# Designing a minibinder for a winged helix-turn-helix regulator

A lone tryptophan sits among leucines and charged side chains on the helical surface of our target, a bacterial winged helix-turn-helix transcriptional regulator. The binder has 66 residues, forming two helices joined by a loop.

Target: MVENKSPALDSVFHALSDGTRRAILERVLTRPATVGQLAEPFQMSLAAVAKHVVVLESAQLVNRTRQGRHTLVTARPDELKPAVDLLQYYATFWKRNLDSLEEFLLANERAKEQETNHSRAKRKPKKKGEKEDERE

Starting binder: SPARLVTAVATAYEAMNQIADVLARRRRRSRGGGSDDDDERDDRRLRRLISRLRFALRLLDYLSNS

Predicted starting complex, target first:
């Protein structure tokens, strides 16, 4: 488990934990958009979009600026860097741990296949390899 | 691209947490006598999560080395 001890980094991962917030961020990374421009394609109320934008702003992933009567939302992609750096710092650790986990799962599959093949080869429940009969 | 970074970051983080959760559940179950069906379901989920995490980490490497 990667342990995050930075409150700012916790904020980024919390903001990105919701699929709708990720989609909004991805959209404004293409180009800035007003809250109204975001609401239509997501089929959401202005209030619902604004609530998501506030969470993204709290994580410093977007800025809101007044542009006439509208509020323009712009992305701050550089604020992803600490999260990227953390995940990359632990990448070698994770690759090794995934290898070990995959070996464990493969060993379970081979043991299960060996039990099935043993049962099929005997073709009878007298096989001592059944759960309780294995003691003999 | 920054949009692909969002996907890679979120996918990696979520997969890591979900793997940890499944492993913790399996550890408690082995102490408390769970069912074989629950273990098989968890193993299938772990295989999917491992695949997702590997993909996300490879994407992170690619986007960071450009």
């Amino acid at each position: 488990m990667v342990e995050n001890k930075s409150p700012a980094l916790d904020s980024v991962f919390h903001a990105l934990s919701d699929g709708t917030r990720r989609a909004i961020l991805e959209r404004v990374l293409t180009r800035p958009a007003t809250v109204g421009q975001l609401a239509e394609p997501f089929q959401m109320s202005l209030a619902a979009v604004a609530k998501h934008v506030v969470v993204l702003e709290s994580a410093q992933l977007v800025n809101r600026t007044r542009q006439g009567r509208h509020t323009l939302v712009t992305a701050r992609p550089d604020e992803l860097k600490p999260a990227v750096d953390l995940l990359q710092y632990y990448a070698t650790f994770w690759k090794r741990n995934l290898d070990s986990l995959e070996e464990f799962l493969l060993a379970n599959e081979r043991a299960k296949e060996q039990e099935t093949n043993h049962s099929r080869a005997k073709r009878k429940p007298k096989k001592k390899g059944e759960k309780e009969d294995e003691r003999e | 691209s920054p949009a692909r970074l969002v996907t890679a970051v979120a996918t990696a983080y979520e997969a890591m947490n979900q793997i940890a959760d499944v492993l913790a559940r399996r550890r408690r179950r082995s102490r408390g006598g769970g069912s074989d069906d629950d273990d098989e379901r968890d193993d299938r989920r772990l295989r999917r999560l491992i695949s997702r995490l590997r993909f996300a980490l490879r994407l992170l490497d690619y986007l960071s080395n450009s």

Nothing here has been made or tested; all structures and binding effects are predictions. Each design applies swaps to the baseline, the best binder so far, and is compared with it.

## Design 1

Would G34E/I50K make a stronger or weaker binder?

Prediction: Weaker, with no reliable pose. Loop residue G34 has no steady contact, but I50 in the second helix lies against target L98, L101 and E102. A charged lysine probably suits those leucines poorly.

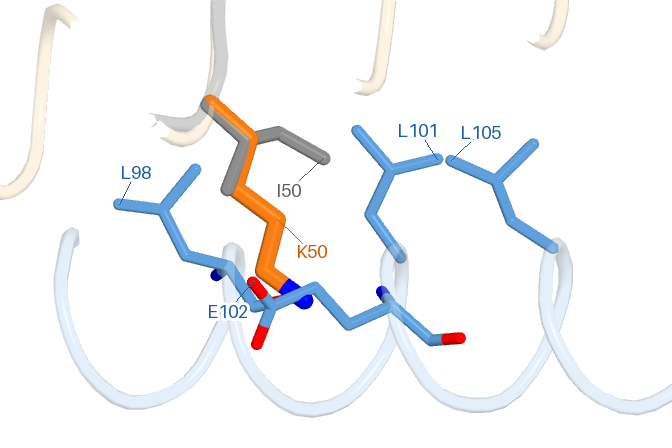
I50K overlaid on the earlier pose near target L98, L101 and E102, with the old side chain gray, the new orange and target residues blue. Throughout, dashed lines are the polar contacts of just the one model drawn; the discussion ignores those that don't recur across predictions.

## Design 2

What's the binding outcome of G34E/D37E/R47L?

Prediction: An improvement, and a new baseline. Position 47 trades a salt bridge to target E109 for nonpolar contact with target L105 and L106. Neither new glutamate engages the target, so the leucine is the likeliest contributor, though it is not tested alone.

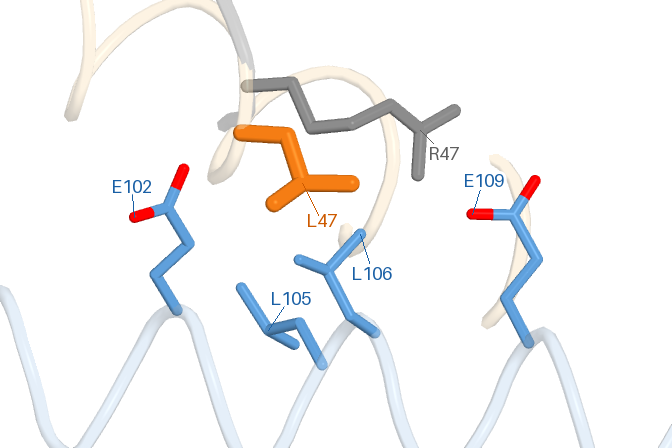
R47L beside target L105, L106 and E109.

## Design 3

Which way does affinity move with V9I/Y13S/S30R?

Prediction: Sharply downward. In the first helix, I9 reaches additional target residues, including L16, L80 and A83, while R30 makes no steady contact. S13 still meets target F13, but losing the aromatic ring may cost more than isoleucine adds.

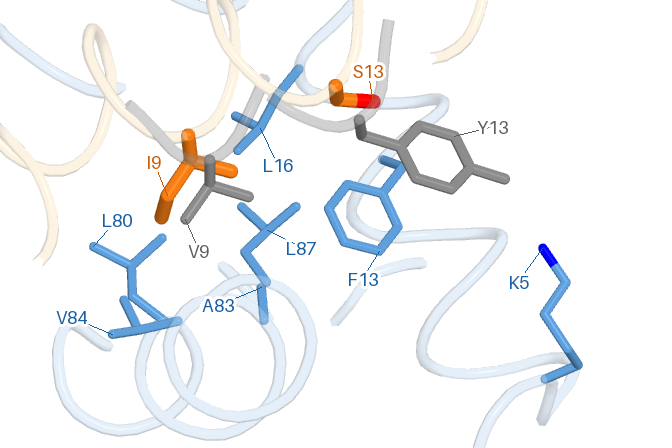
V9I and Y13S among target F13, L16, L80, A83, V84 and L87.

## Design 4

Is R44D/R48D/L60V likely to make the binder stickier?

Prediction: No, much less sticky, and the pose is uncertain. L60 rests on target V84, L87 and Q88, which shorter valine may struggle to reach. Neither arginine holds the target, but reversing their charges could destabilise an already acidic stretch of helix.

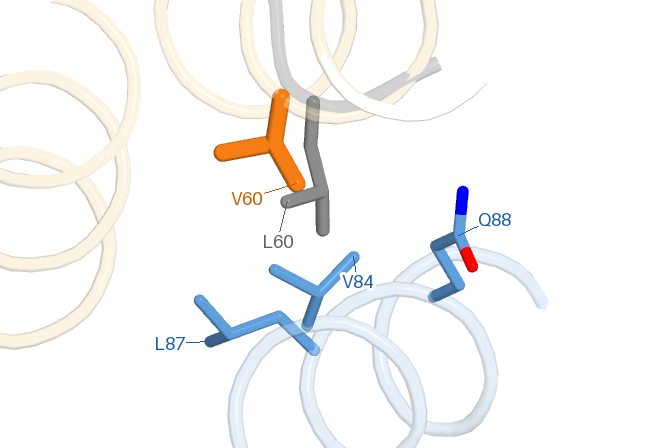
L60V beside target V84, L87 and Q88.

## Design 5

What is the expected outcome of E40D/R54Q/D61V?

Prediction: Greatly diminished binding, without a dependable pose. Neutral glutamine cannot keep R54's salt bridges to target D99 and E102. Shortening E40 may also strain its pairing with target K112, while D61 only grazes target Q88.

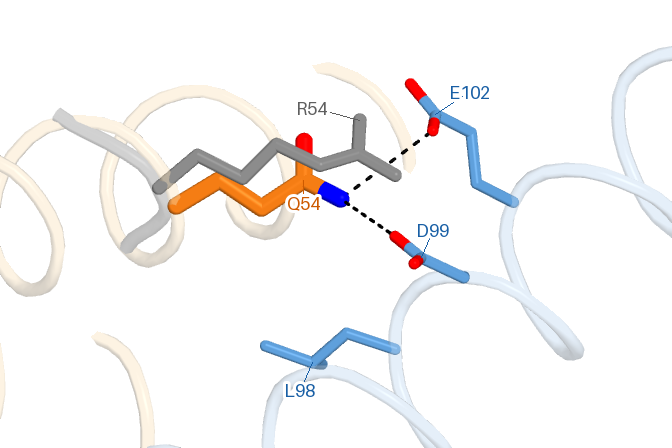
R54Q near target L98, D99 and E102.

## Design 6

How would you characterise the effect of A10N/R26Y/D43S?

Prediction: Strongly unfavourable. N10 remains against target R22, Y26 merely brushes target F104 and L105, and S43 loosens the contact with target L105. These modest changes do not explain so large a drop.

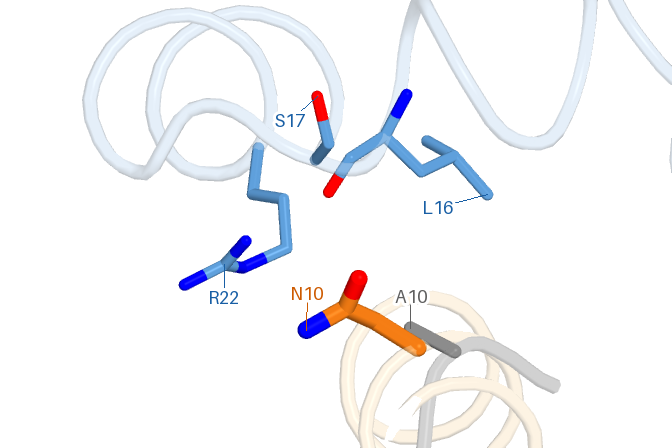
A10N near target L16, S17 and R22.

## Design 7

If V6D/T7K/R54L were made, would binding be stronger or weaker?

Prediction: Much weaker, with no credible pose. Aspartate puts a negative charge where V6 nestles against target R22, L25 and E26. T7's hydroxyl, which hydrogen-bonds to target E26, also goes, as does R54's charge. Any of these could hurt.

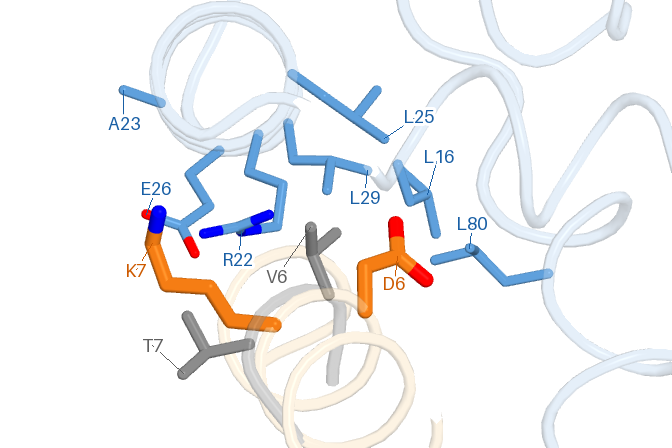
V6D and T7K overlaid on the earlier pose near target R22, L25 and E26.

## Design 8

What does P2E/A3V/L53Y do to binding?

Prediction: It improves, and this becomes the baseline. At the binder's tip, E2 shifts from target L29 to P77, while the larger V3 covers target L29 as well as E26. Y53 keeps target L98 but gives up W94. Elsewhere, binder D61 gains a hydrogen bond to target Q88. No swap can be credited alone.

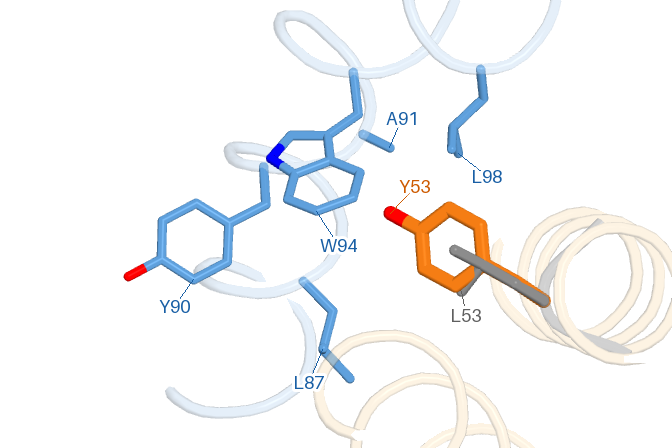
L53Y near target A91, W94 and L98.

## Design 9

Which direction does affinity take with L23F/L46F/L57F?

Prediction: Steeply downward, and the pose is unresolved. These leucines touch target L101, L105 and A91, respectively. Phenylalanine is also nonpolar, so its bulk and rigidity are the likelier problem.

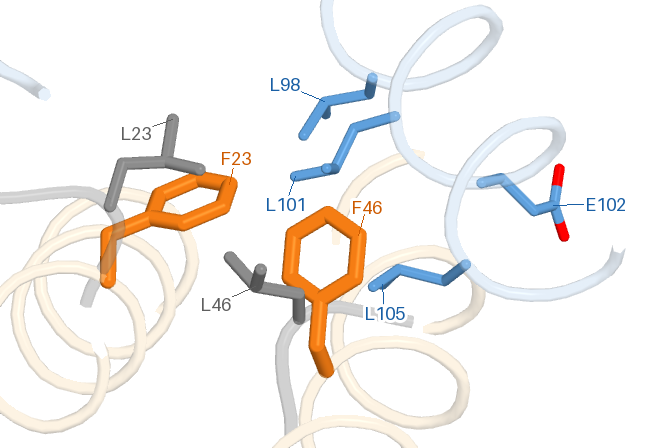
L46F and L23F near target L98, L101 and L105.

## Design 10

Is T7H/Y13F likely to grip the target more tightly?

Prediction: No, less tightly. Histidine only skims target E26, losing threonine's hydrogen bond. The new phenylalanine still meets target F13 but no longer target L87, so even this conservative swap may carry a cost.

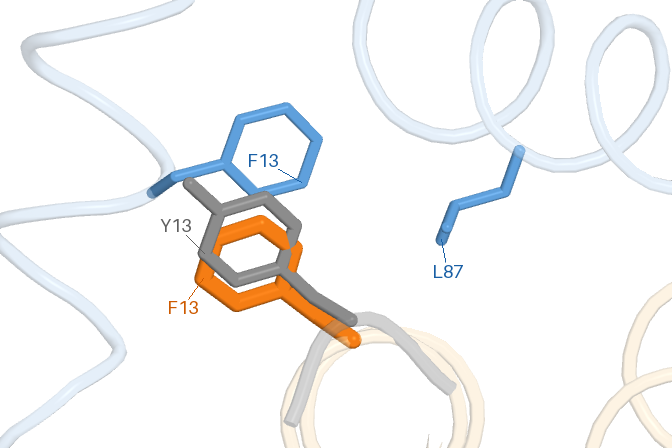
Binder Y13F beside target F13 and L87.

## Design 11

What outcome would you expect from L5Y/L47M/D61S?

Prediction: Much poorer binding, with no trustworthy pose. Tyrosine may crowd L5's place against target L80 and V84. Methionine may fit target L105 and L106 less snugly than L47, and serine may be too short to hydrogen-bond with target Q88.

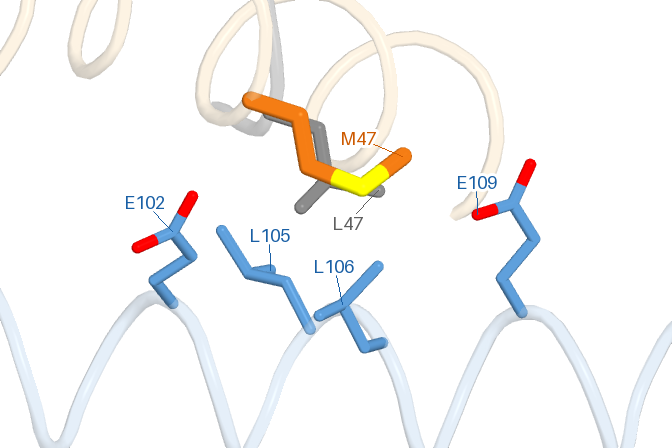
L47M beside target E102, L105 and L106.

## Design 12

How does A10K/Y53F/R54M affect binding?

Prediction: It suffers badly, and the pose is in doubt. Lysine brings a positive charge beside target R22, and position 53 loses its hydroxyl near target L98. Methionine cannot form R54's salt bridges, a loss shared with Designs 5 and 7.

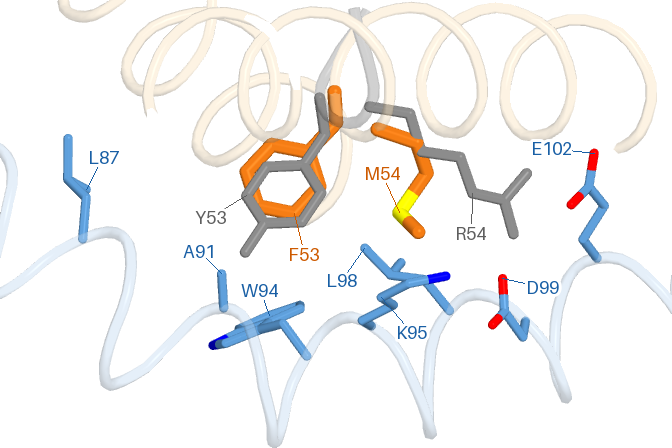
R54M and Y53F near target W94, L98, D99 and E102.

## Design 13

Would you call T7H/V9M/D43Y a stronger or weaker binder?

Prediction: Far weaker. M9 spreads from target L87 onto A83 and V84, and Y43 from target L105 onto F104 and N108. However, H7 again loses the hydrogen bond, and binder Y13 and L60 slip off target L87. The larger side chains may displace useful neighbours.

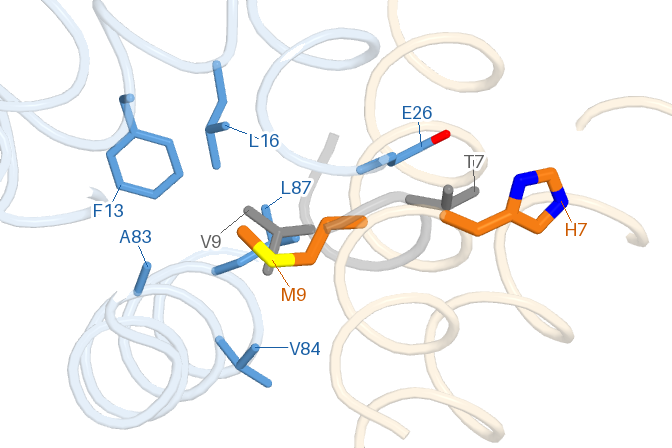
V9M and T7H with target E26, A83, V84 and L87.

## Design 14

What's the outcome for binding of L57M/D61N?

Prediction: An improvement, so both swaps enter the baseline. Position 57 moves from target A91 to L87 and Q88, perhaps helped by methionine's flexibility. N61 preserves the hydrogen bond to target Q88 without a charge. Binder S64 now bonds there too, and binder I19 regains target W94.

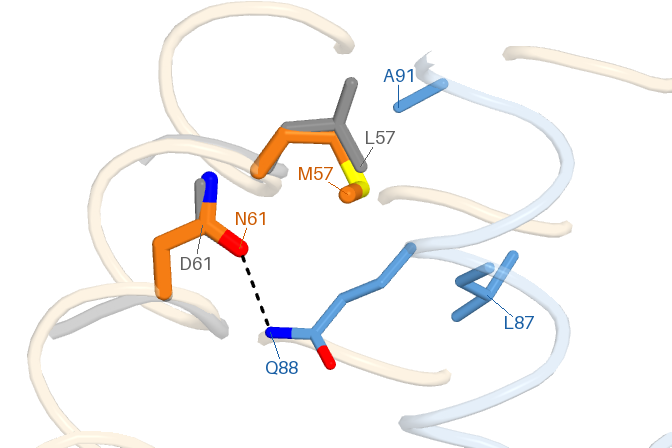
L57M and D61N beside target L87, Q88 and A91.

## Design 15

Where does affinity go with Y13R/I19Q/L46K?

Prediction: Far downward, with no convincing pose. Y13 covers target F13 and L87, I19 covers target W94 and L98, and L46 covers target L105. Polar or charged replacements probably match these oily patches poorly.

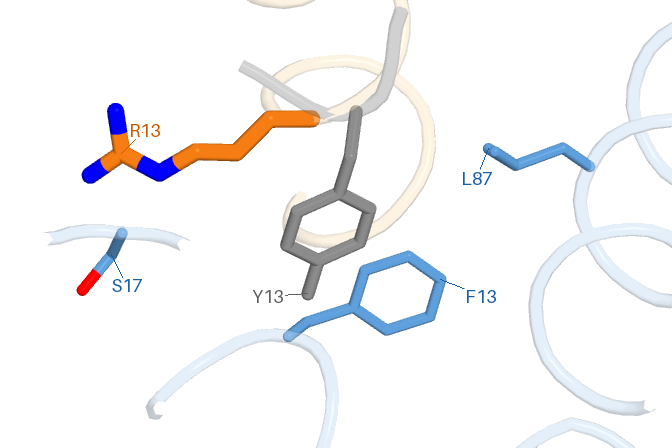
Y13R overlaid on the earlier pose near target F13, S17 and L87.

## Design 16

Is A12V/S35P/D38L likely to make the binder stickier?

Prediction: No, about the same, so the baseline stands. V12 firms up a faint contact with target L87, but binder Y13 and M57 lose theirs, possibly cancelling the gain. Positions 35 and 38 remain outside the interface.

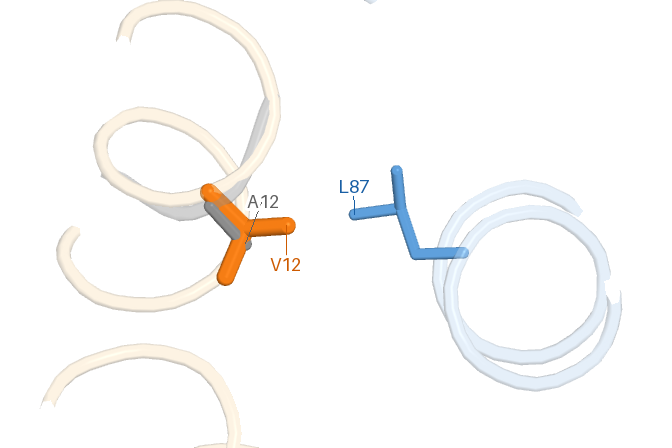
A12V beside target L87.

## Design 17

What is the expected effect of T7R/D39I/I50K?

Prediction: Diminished binding. R7 forms a salt bridge with target E26 and K50 with target E102, while I39 makes no steady contact. But position 50 loses target L101, as does binder L23, and binder R54 loses its bridge to target E102. Lysine apparently competes with R54 while sacrificing nonpolar contact.

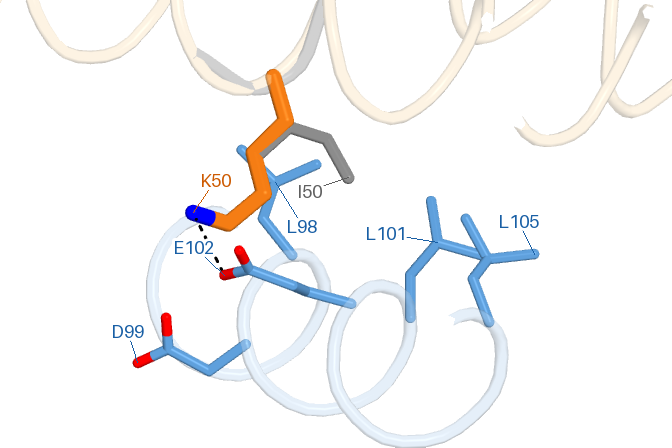
I50K among target L98, D99, L101 and E102.

## What the predictions favour

The best binder is Design 14, which combines P2E/A3V/G34E/D37E/R47L/L53Y/L57M/D61N. It is predicted to bind far better than the start, with a confidently modelled interface.

Final binder: SEVRLVTAVATAYEAMNQIADVLARRRRRSRGGESDEDDERDDRRLLRLISRYRFAMRLLNYLSNS

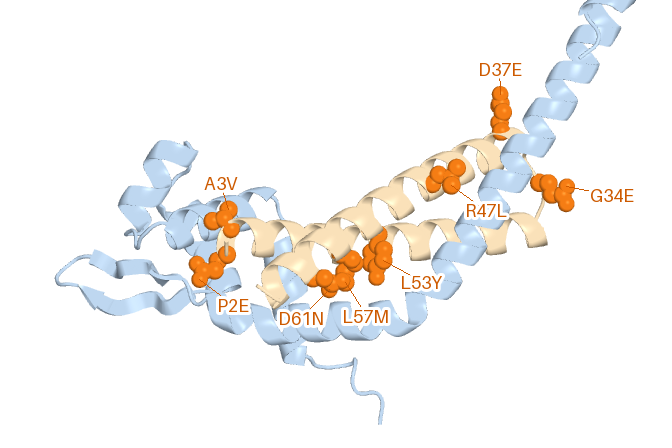
The final complex, with the target pale blue, the binder pale orange and side chains changed from the start as orange spheres.

Because swaps come in groups, preferences at single positions are inferences. The predictions favour mostly aliphatic side chains along both helices. Binder V3 and V6 cover the area around target L25 and L29, while binder L5, V9, M57 and L60 line target L80, V84 and L87. Binder M16, I19, L23, L46, L47 and I50 follow the strip from target W94 to L106. Tyrosine suits position 13, against target F13, and position 53, against target L98.

Polar groups are favoured where they have specific partners: binder T7 with target E26, binder N61 and S64 with target Q88, binder E40 with target K112, and binder R54 with target D99 and E102.

The predictions argue against removing R54's charge, putting charges at positions 6, 13, 46 or 50, enlarging V9 or A10, and replacing interface leucines wholesale with phenylalanine. Extra contacts and salt bridges seem to offer little when they displace existing ones.